# Fitting a Minibinder to a Carrier Domain

How does a small helical protein cover a greasy patch while satisfying the charges around it? That is the problem posed by this carrier domain-containing protein from Rhodospirillales, whose isoleucines, valine and methionine lie among acidic side chains and arginines.

Target: MNYEAVLAVVKEEMFDILDLPANTPFNPTDRFDEYGAISIDIVTIVSCCMRRLRVRVTRDALMEAGSIGELAEIFCAAQE

Starting binder, the first lead: SKSIKEIFEEEFKNEEMAELFIEIGEIIVEIKADPNNIEAKSKLREIRERLEEYIKENGFTSEKSQKAIKNFEKRMEEIIDDN

The two are predicted to dock like this:
Amino acid sequence: MNYEAVLAVVKEEMFDILDLPANTPFNPTDRFDEYGAISIDIVTIVSCCMRRLRVRVTRDALMEAGSIGELAEIFCAAQE
Amino acid sequence: SKSIKEIFEEEFKNEEMAELFIEIGEIIVEIKADPNNIEAKSKLREIRERLEEYIKENGFTSEKSQKAIKNFEKRMEEIIDDN
């Protein structure tokens, strides 16, 4: 999957788990706490993304992600 | 706003959360590869219980935290039941 497709998966899981209205403005440069996510929510979102994308990411890689878009980049890189 | 690292450092110790995260990821991949892997599904339940206990021990008592815990439990149950 290319980056845009991976980002769409992350957005879908994020909106579903955080119960965000479909019309909520989304920017990939935003961070998870800007959408009200706490650490528990992030674990849930990442776990669902890994299952759906069939990828694994290391703790160090996850902790390097500053934004939702950077997380999607990490997932995209992990597919190879 | 806060990075993923900053959120975890304020709420969880990174090492404990990273270990749980790695275990969940590996077990989800195992279940995808073999949905009849009863051992992997049992491990996922065990990790769910460990994460819930860690959350209780680390003061996650607000309404926001309780909602997040419920969502986590729901999604982990879906993974177990779906496979």

All structures here are models, and computation, not experiment, decides whether a change strengthens, weakens or maintains binding. Substitutions are always in the binder, and each candidate is built on and compared with the current lead.

## 1. Ile79Val

Ile79, in helix 4, rests against target Arg51. What is the predicted net effect on binding of shortening it to valine?

Essentially none, so the lead stays. Valine still reaches Arg51, suggesting that the extra carbon is dispensable. Binder Arg75 also gains a salt bridge to target Glu13.

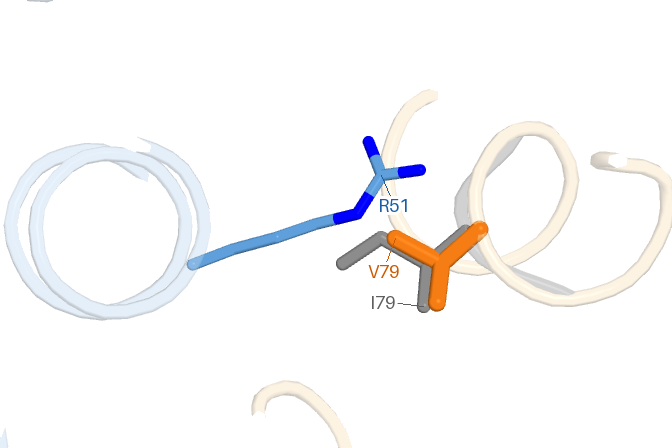
Ile79Val beside target Arg51, with the old side chain gray, the new one orange and target residues blue. Only one of the repeated predictions is pictured each time, with dashes for its possible hydrogen bonds; some don't hold up in repeat predictions, and the text doesn't count them.

## 2. Ile7Gln/Glu30Asp/Asn71Arg

Ile7, in helix 1, lies against target Asp33, Ser39 and Ile42. Glu30 has no lasting contact, and Asn71 hydrogen-bonds to the target's Ile17 backbone. Is this candidate predicted to improve on the current lead?

No, it is a step backward. Arg71 adds packing and a salt bridge to target Asp41. Gln7 bonds to the target's Ala37 backbone but leaves Ser39 and Ile42, and binder Ser1 loses its contacts. Giving up nonpolar packing may be the cost.

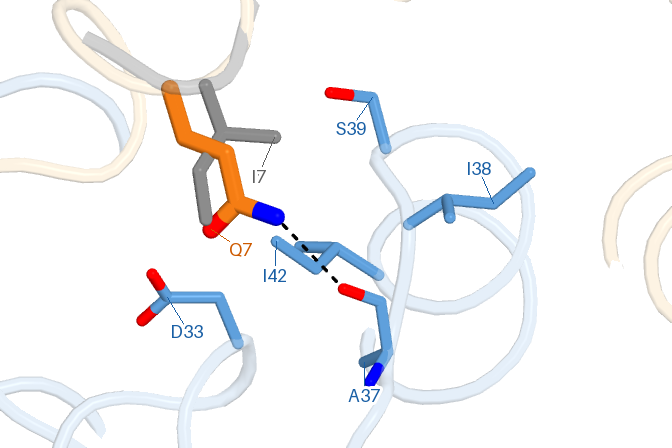
Ile7Gln with target Asp33, Ala37, Ser39 and Ile42.

## 3. Ser3Thr/Glu9Arg/Asn71Arg

Ser3 only grazes the target, Glu9 makes no regular contact, and Asn71 has its backbone hydrogen bond. Do these substitutions compromise predicted recognition?

Yes, recognition suffers. Thr3 meets target Glu64 and Ala65, and Arg71 again pairs with Asp41, but binder Ser1 lets go of target Arg31 and Glu34. The rearranged N-terminus is a possible cause.

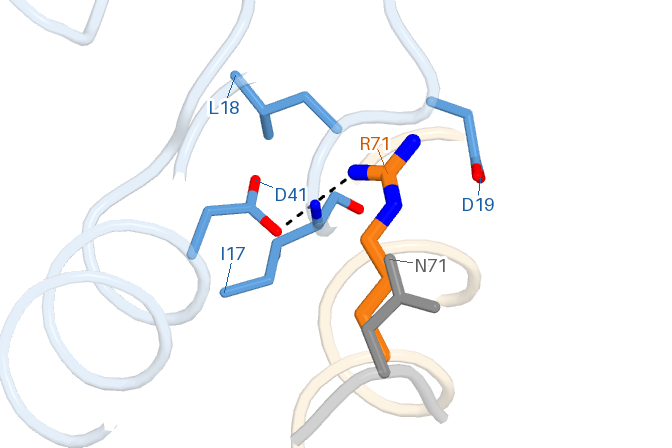
Asn71Arg with target Ile17, Leu18, Asp19 and Asp41.

## 4. Lys64Phe

Lys64, in helix 4, lies along target Gly36 and Ile38 and hydrogen-bonds to the Gly36 backbone. Does phenylalanine enhance modelled binding?

No, it reduces it sharply, and no reliable complex emerges. The ring cannot donate a hydrogen bond and may fit this target loop poorly.

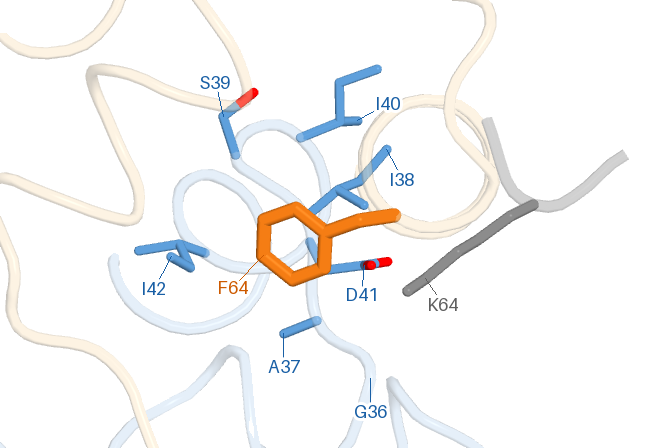
Lys64Phe laid onto the lead's pose, near target Gly36 and Ile38.

## 5. Lys64Gly

What is the predicted net effect when that lysine, with its hold on the target loop, becomes glycine?

A large loss, again without a trustworthy pose. Bulk alone cannot explain both results, so the lysine's reach and polar tip probably matter here.

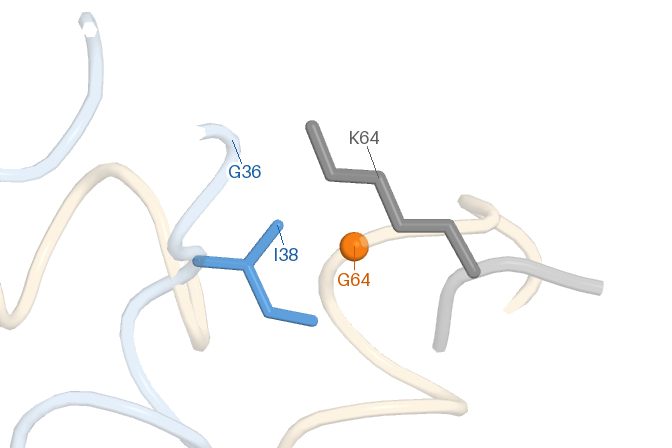
Lys64Gly laid onto the lead's pose, beside target Gly36 and Ile38.

## 6. Lys2Met/Glu11Asp/Tyr54Lys/Arg75Pro

Lys2 touches target Asp33. Glu11 hydrogen-bonds to target Ser39 and leans on Ile38, while Tyr54 has no stable partner. Arg75 pairs with target Asp16 and covers Thr44 and Cys48. Is the candidate expected to be an improvement?

No, it is far worse. Met2 retains Asp33, and the shorter Asp11 keeps Ser39 but loses Ile38. Pro75 forfeits the arginine's contacts and may distort helix 4, making it the likeliest culprit.

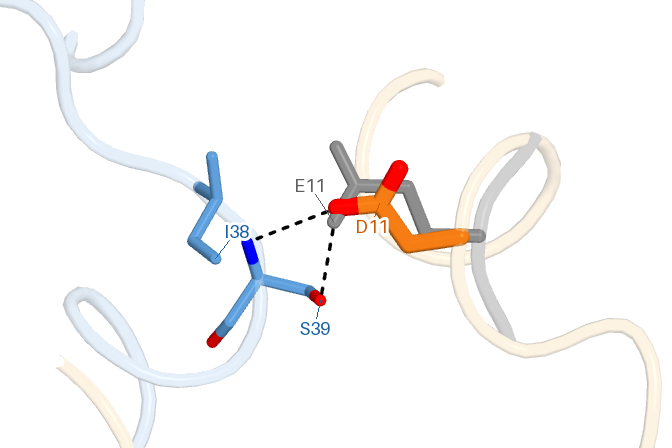
Glu11Asp with target Ile38 and Ser39.

## 7. Glu19Asp/Ala33Leu/Glu73Ile

Glu19 and Ala33, in helix 2, and Glu73, in helix 4, all lack persistent target contacts. Does replacing them compromise recognition in the model?

Yes, severely. Leu33 reaches target Arg51 and Asp19 brushes Arg59, but the binder shifts, and its Ile7, Ile28 and Val29 lose earlier contacts. The contacts do not reveal which substitution is responsible.

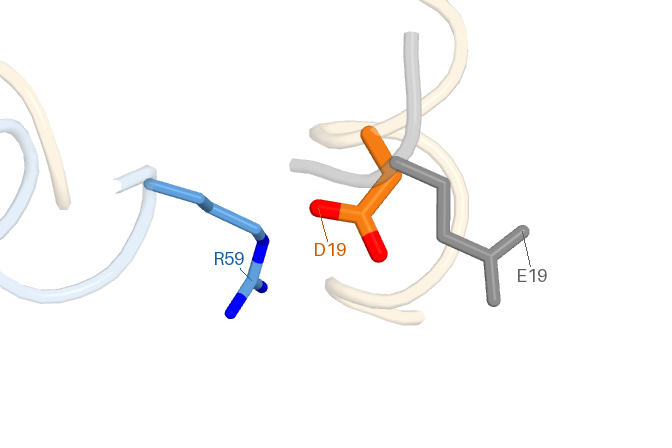
Glu19Asp near target Arg59.

## 8. Lys5Asn/Glu11Ser/Lys67Glu

Lys5 rests on target Met63, Glu11 holds Ser39 and Ile38, and Lys67 skims Leu18 and Asp19. Does this candidate enhance predicted binding?

No, it greatly reduces it, leaving no dependable pose. Asn5 and Ser11 may be too short for their partners, and Glu67 could repel target Asp19.

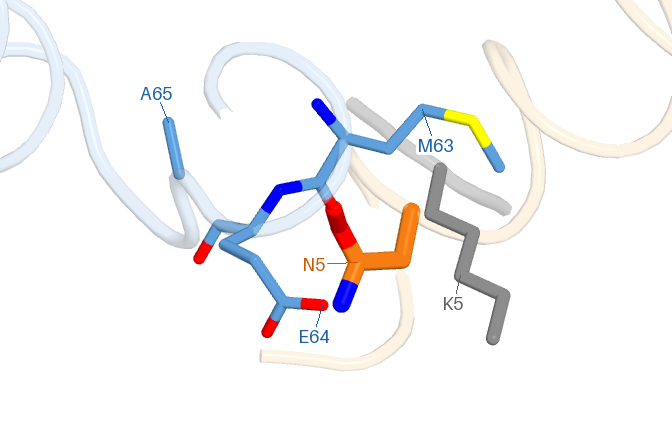
Lys5Asn near target Met63, Glu64 and Ala65.

## 9. Phe8Leu/Gly25Gln/Ala68Arg/Glu78Asn

Phe8 sits among target Ser39, Ile42, Val43 and Met63, and Ala68 against Ile38 and Ile40. Gly25 and Glu78 make only glancing contact. What is the computed net effect on binding?

A heavy loss, with no credible complex. Leucine may underfill the ring's place, while arginine would push a bulky charge against the target's isoleucines.

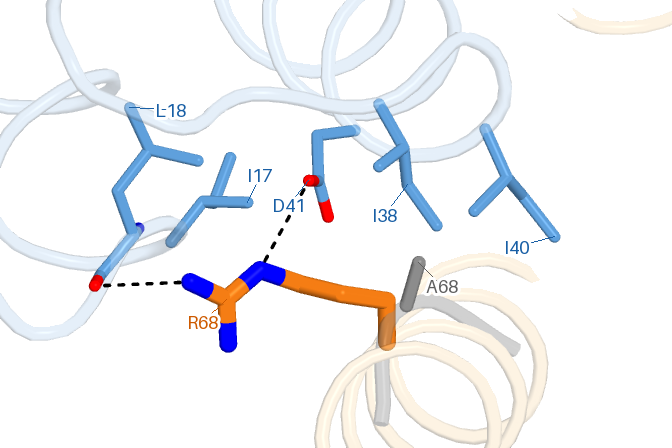
Ala68Arg with target Ile17, Leu18, Ile38, Ile40 and Asp41.

## 10. Met17Leu/Val29Ala/Lys64Met

Met17 has no regular partner, Val29 touches target Arg56, and Lys64 holds the target's Gly36 loop. Is this candidate predicted to beat the current lead?

No, it falls behind. The pose shifts, bringing Ala29 against target Ser47, Cys48 and Arg51, while Met64 loses the loop. That fits a role for the lysine's amine, though its effect is not isolated here.

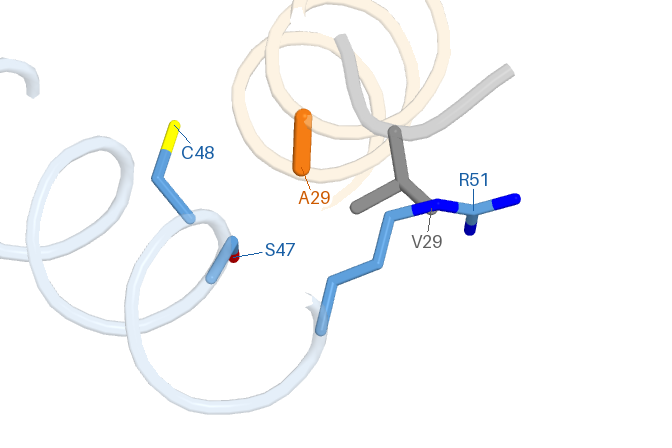
Val29Ala with target Ser47, Cys48 and Arg51, the old binder laid onto the new pose.

## 11. Lys2Arg/Ala18Leu/Arg75Gln

Lys2 contacts target Asp33, Ala18 grazes Arg59, and Arg75 pairs with Asp16 while covering Thr44 and Cys48. Is predicted recognition compromised?

No, it is about the same, and the lead stays. Gln75 keeps the packing without the salt bridge, Arg2 forms a bridge to target Asp33, and Leu18 reaches Met63. Gains may offset the loss, or the Asp16 bridge may matter little.

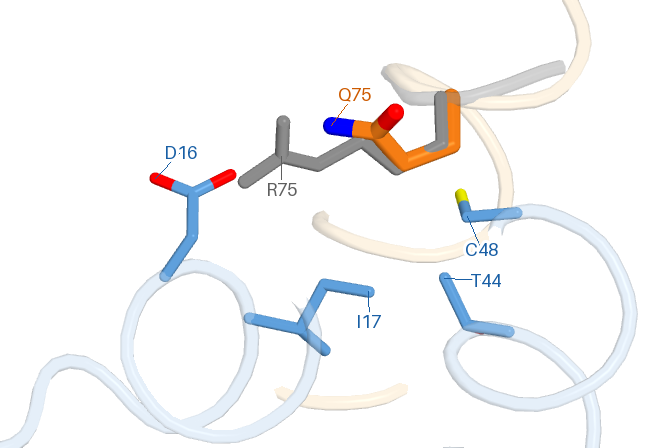
Arg75Gln with target Asp16, Ile17, Thr44 and Cys48.

## 12. Ile4Lys/Ile24Gln/Lys32Trp

Ile4 nestles against target Phe32, Ile42 and Leu62. Ile24 lightly touches Val43 and Ser47, and Lys32 sits near the like charges of Arg51 and Arg54. Do these substitutions enhance computed binding?

No, they reduce it markedly. Trp32 lies against both arginines, but Gln24 loses contact and Lys4 turns toward target Met63 and Ala65. Vacating Ile4's hydrophobic niche probably outweighs any relief of repulsion.

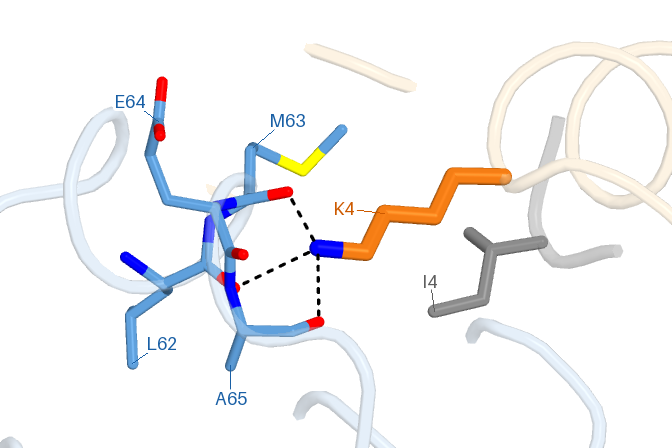
Ile4Lys near target Leu62, Met63 and Ala65, the old binder laid onto the new pose.

## 13. Lys2Leu/Asn14Gln/Ala18Asp/Ile28Asn

Lys2 touches target Asp33, Asn14 has no settled contact, Ala18 grazes Arg59, and Ile28 lies against Ser47 and Arg51. What net effect on binding is predicted?

A large loss, and no convincing pose. Polar replacements at 18 and 28 may weaken helix 2's packing, but the blame cannot be apportioned.

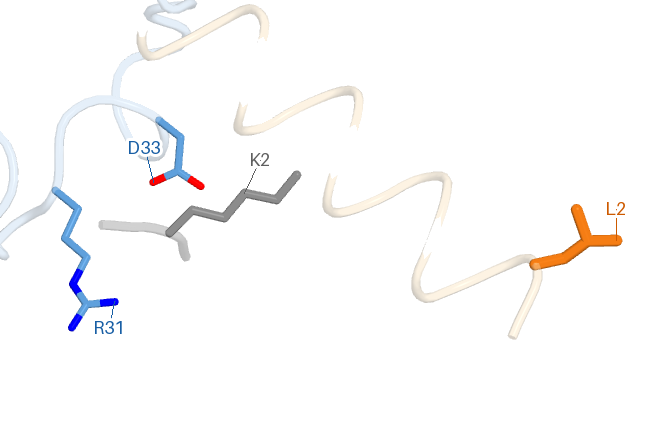
Lys2Leu laid onto the lead's pose, near target Arg31 and Asp33.

## 14. Glu23Ser/Glu30Asp/Ala33Leu/Asn71Arg

Glu23, Glu30 and Ala33, all in helix 2, lack lasting contacts, and Asn71 bonds to the target's Ile17 backbone. Is the candidate predicted to be an improvement?

Yes, and it becomes the current lead. Arg71 keeps that bond, lies along target Ile17 and Leu18, and pairs with Asp41. Asp30 pairs with target Arg56, which Leu33 just brushes, while Ser23 stays unengaged. Complementary charges plausibly help, but every substitution except Glu23Ser also appears in a weaker candidate, so context matters.

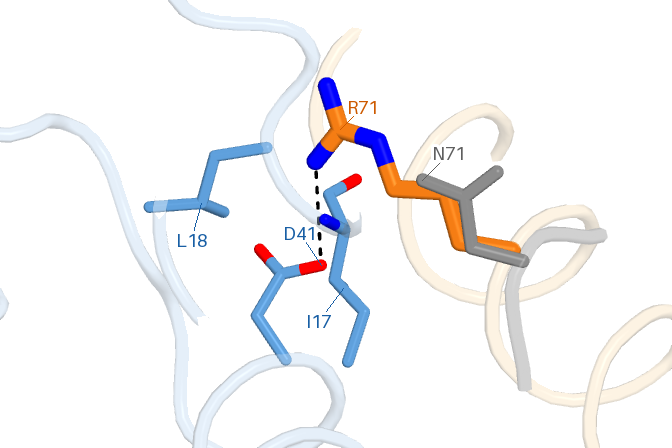
Asn71Arg with target Ile17, Leu18 and Asp41.

## 15. Phe12Ile/Ile22Leu/Thr61Val

In the new lead, loop residue Phe12 touches target Ser39, Ile22 meets Arg59 and Met63, and Thr61 has no consistent partner. Do these substitutions compromise modelled recognition?

No, recognition improves, and this candidate takes the lead. Ile12 and Leu22 keep the same partners, and Val61 gains none. Binder Ser1 adds a backbone hydrogen bond to target Arg31, but other contacts lapse, leaving the gain unexplained.

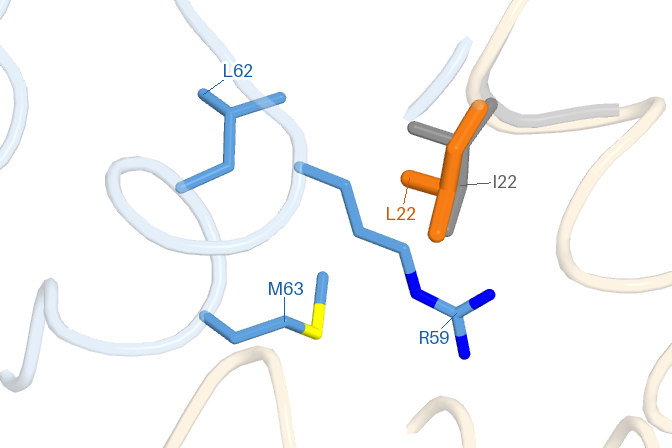
Ile22Leu with target Arg59, Leu62 and Met63.

## 16. Val29Gly

Val29, in helix 2, now rests on target Met50 and Arg56. Does glycine enhance predicted binding?

Yes, and it is carried forward. Gly29 only skims target Cys48 and Arg51, but the pose shifts: binder Phe21 gains target Ser39, Ile24 gains Ile40, and Ile28 gains Thr44, while Leu22 leaves Arg59. Removing the side chain apparently lets helix 2 settle differently. The alanine in candidate 10 also accompanies a shift, though that candidate loses ground, perhaps through Lys64Met.

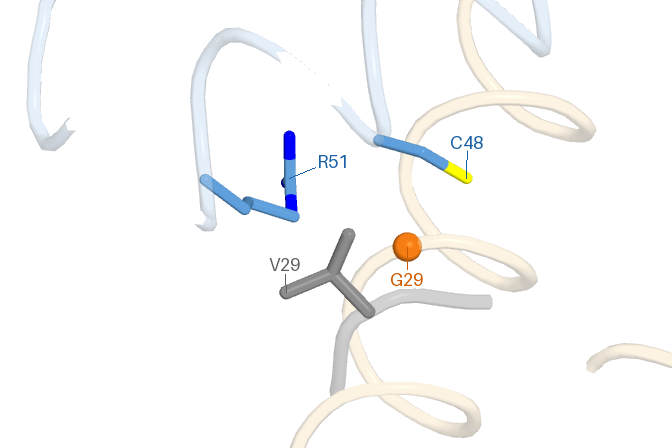
Val29Gly near target Cys48 and Arg51, the old binder laid onto the new pose.

## What this target wants

The best design combines candidates 14, 15 and 16. Its interface is modelled with confidence, and it is predicted to bind far better than the start.

Final binder: SKSIKEIFEEEIKNEEMAELFLSIGEIIGDIKLDPNNIEAKSKLREIRERLEEYIKENGFVSEKSQKAIKRFEKRMEEIIDDN

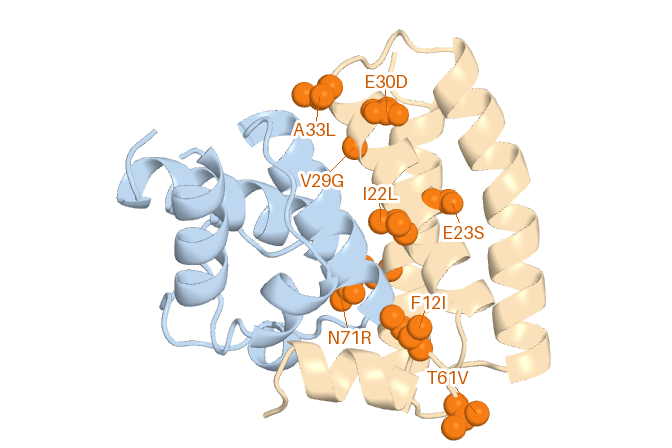
The final complex, with the target pale blue, the binder pale orange and side chains that differ from the start as orange spheres.

The predictions favor a nonpolar center. Binder Ile4, Ile7 and Phe8 cover the patch around target Ile42, while Phe21, Ile24 and Phe72 gather on Ile40, and Phe60, Ala68 and Ile69 on Ile38. Binder Glu11 supplies hydrogen bonds to target Ser39.

At the rim, they favor opposite charges. Binder Arg71 pairs with target Asp41, Arg75 with Asp16, and Asp30 with Arg51. Binder Lys32, once beside arginines, now pairs with target Glu13 and Asp16. Glycine is preferred to valine at binder position 29, the only gain traced to a single substitution.

The models argue against replacing binder Lys64, at least in the starting pose, although it has no steady contact in the final one. More tentatively, since these changes come in groups, they disfavor polar or charged residues at binder positions 4, 7, 28 and 68, a smaller side chain at 8 or 11, and proline within helix 4.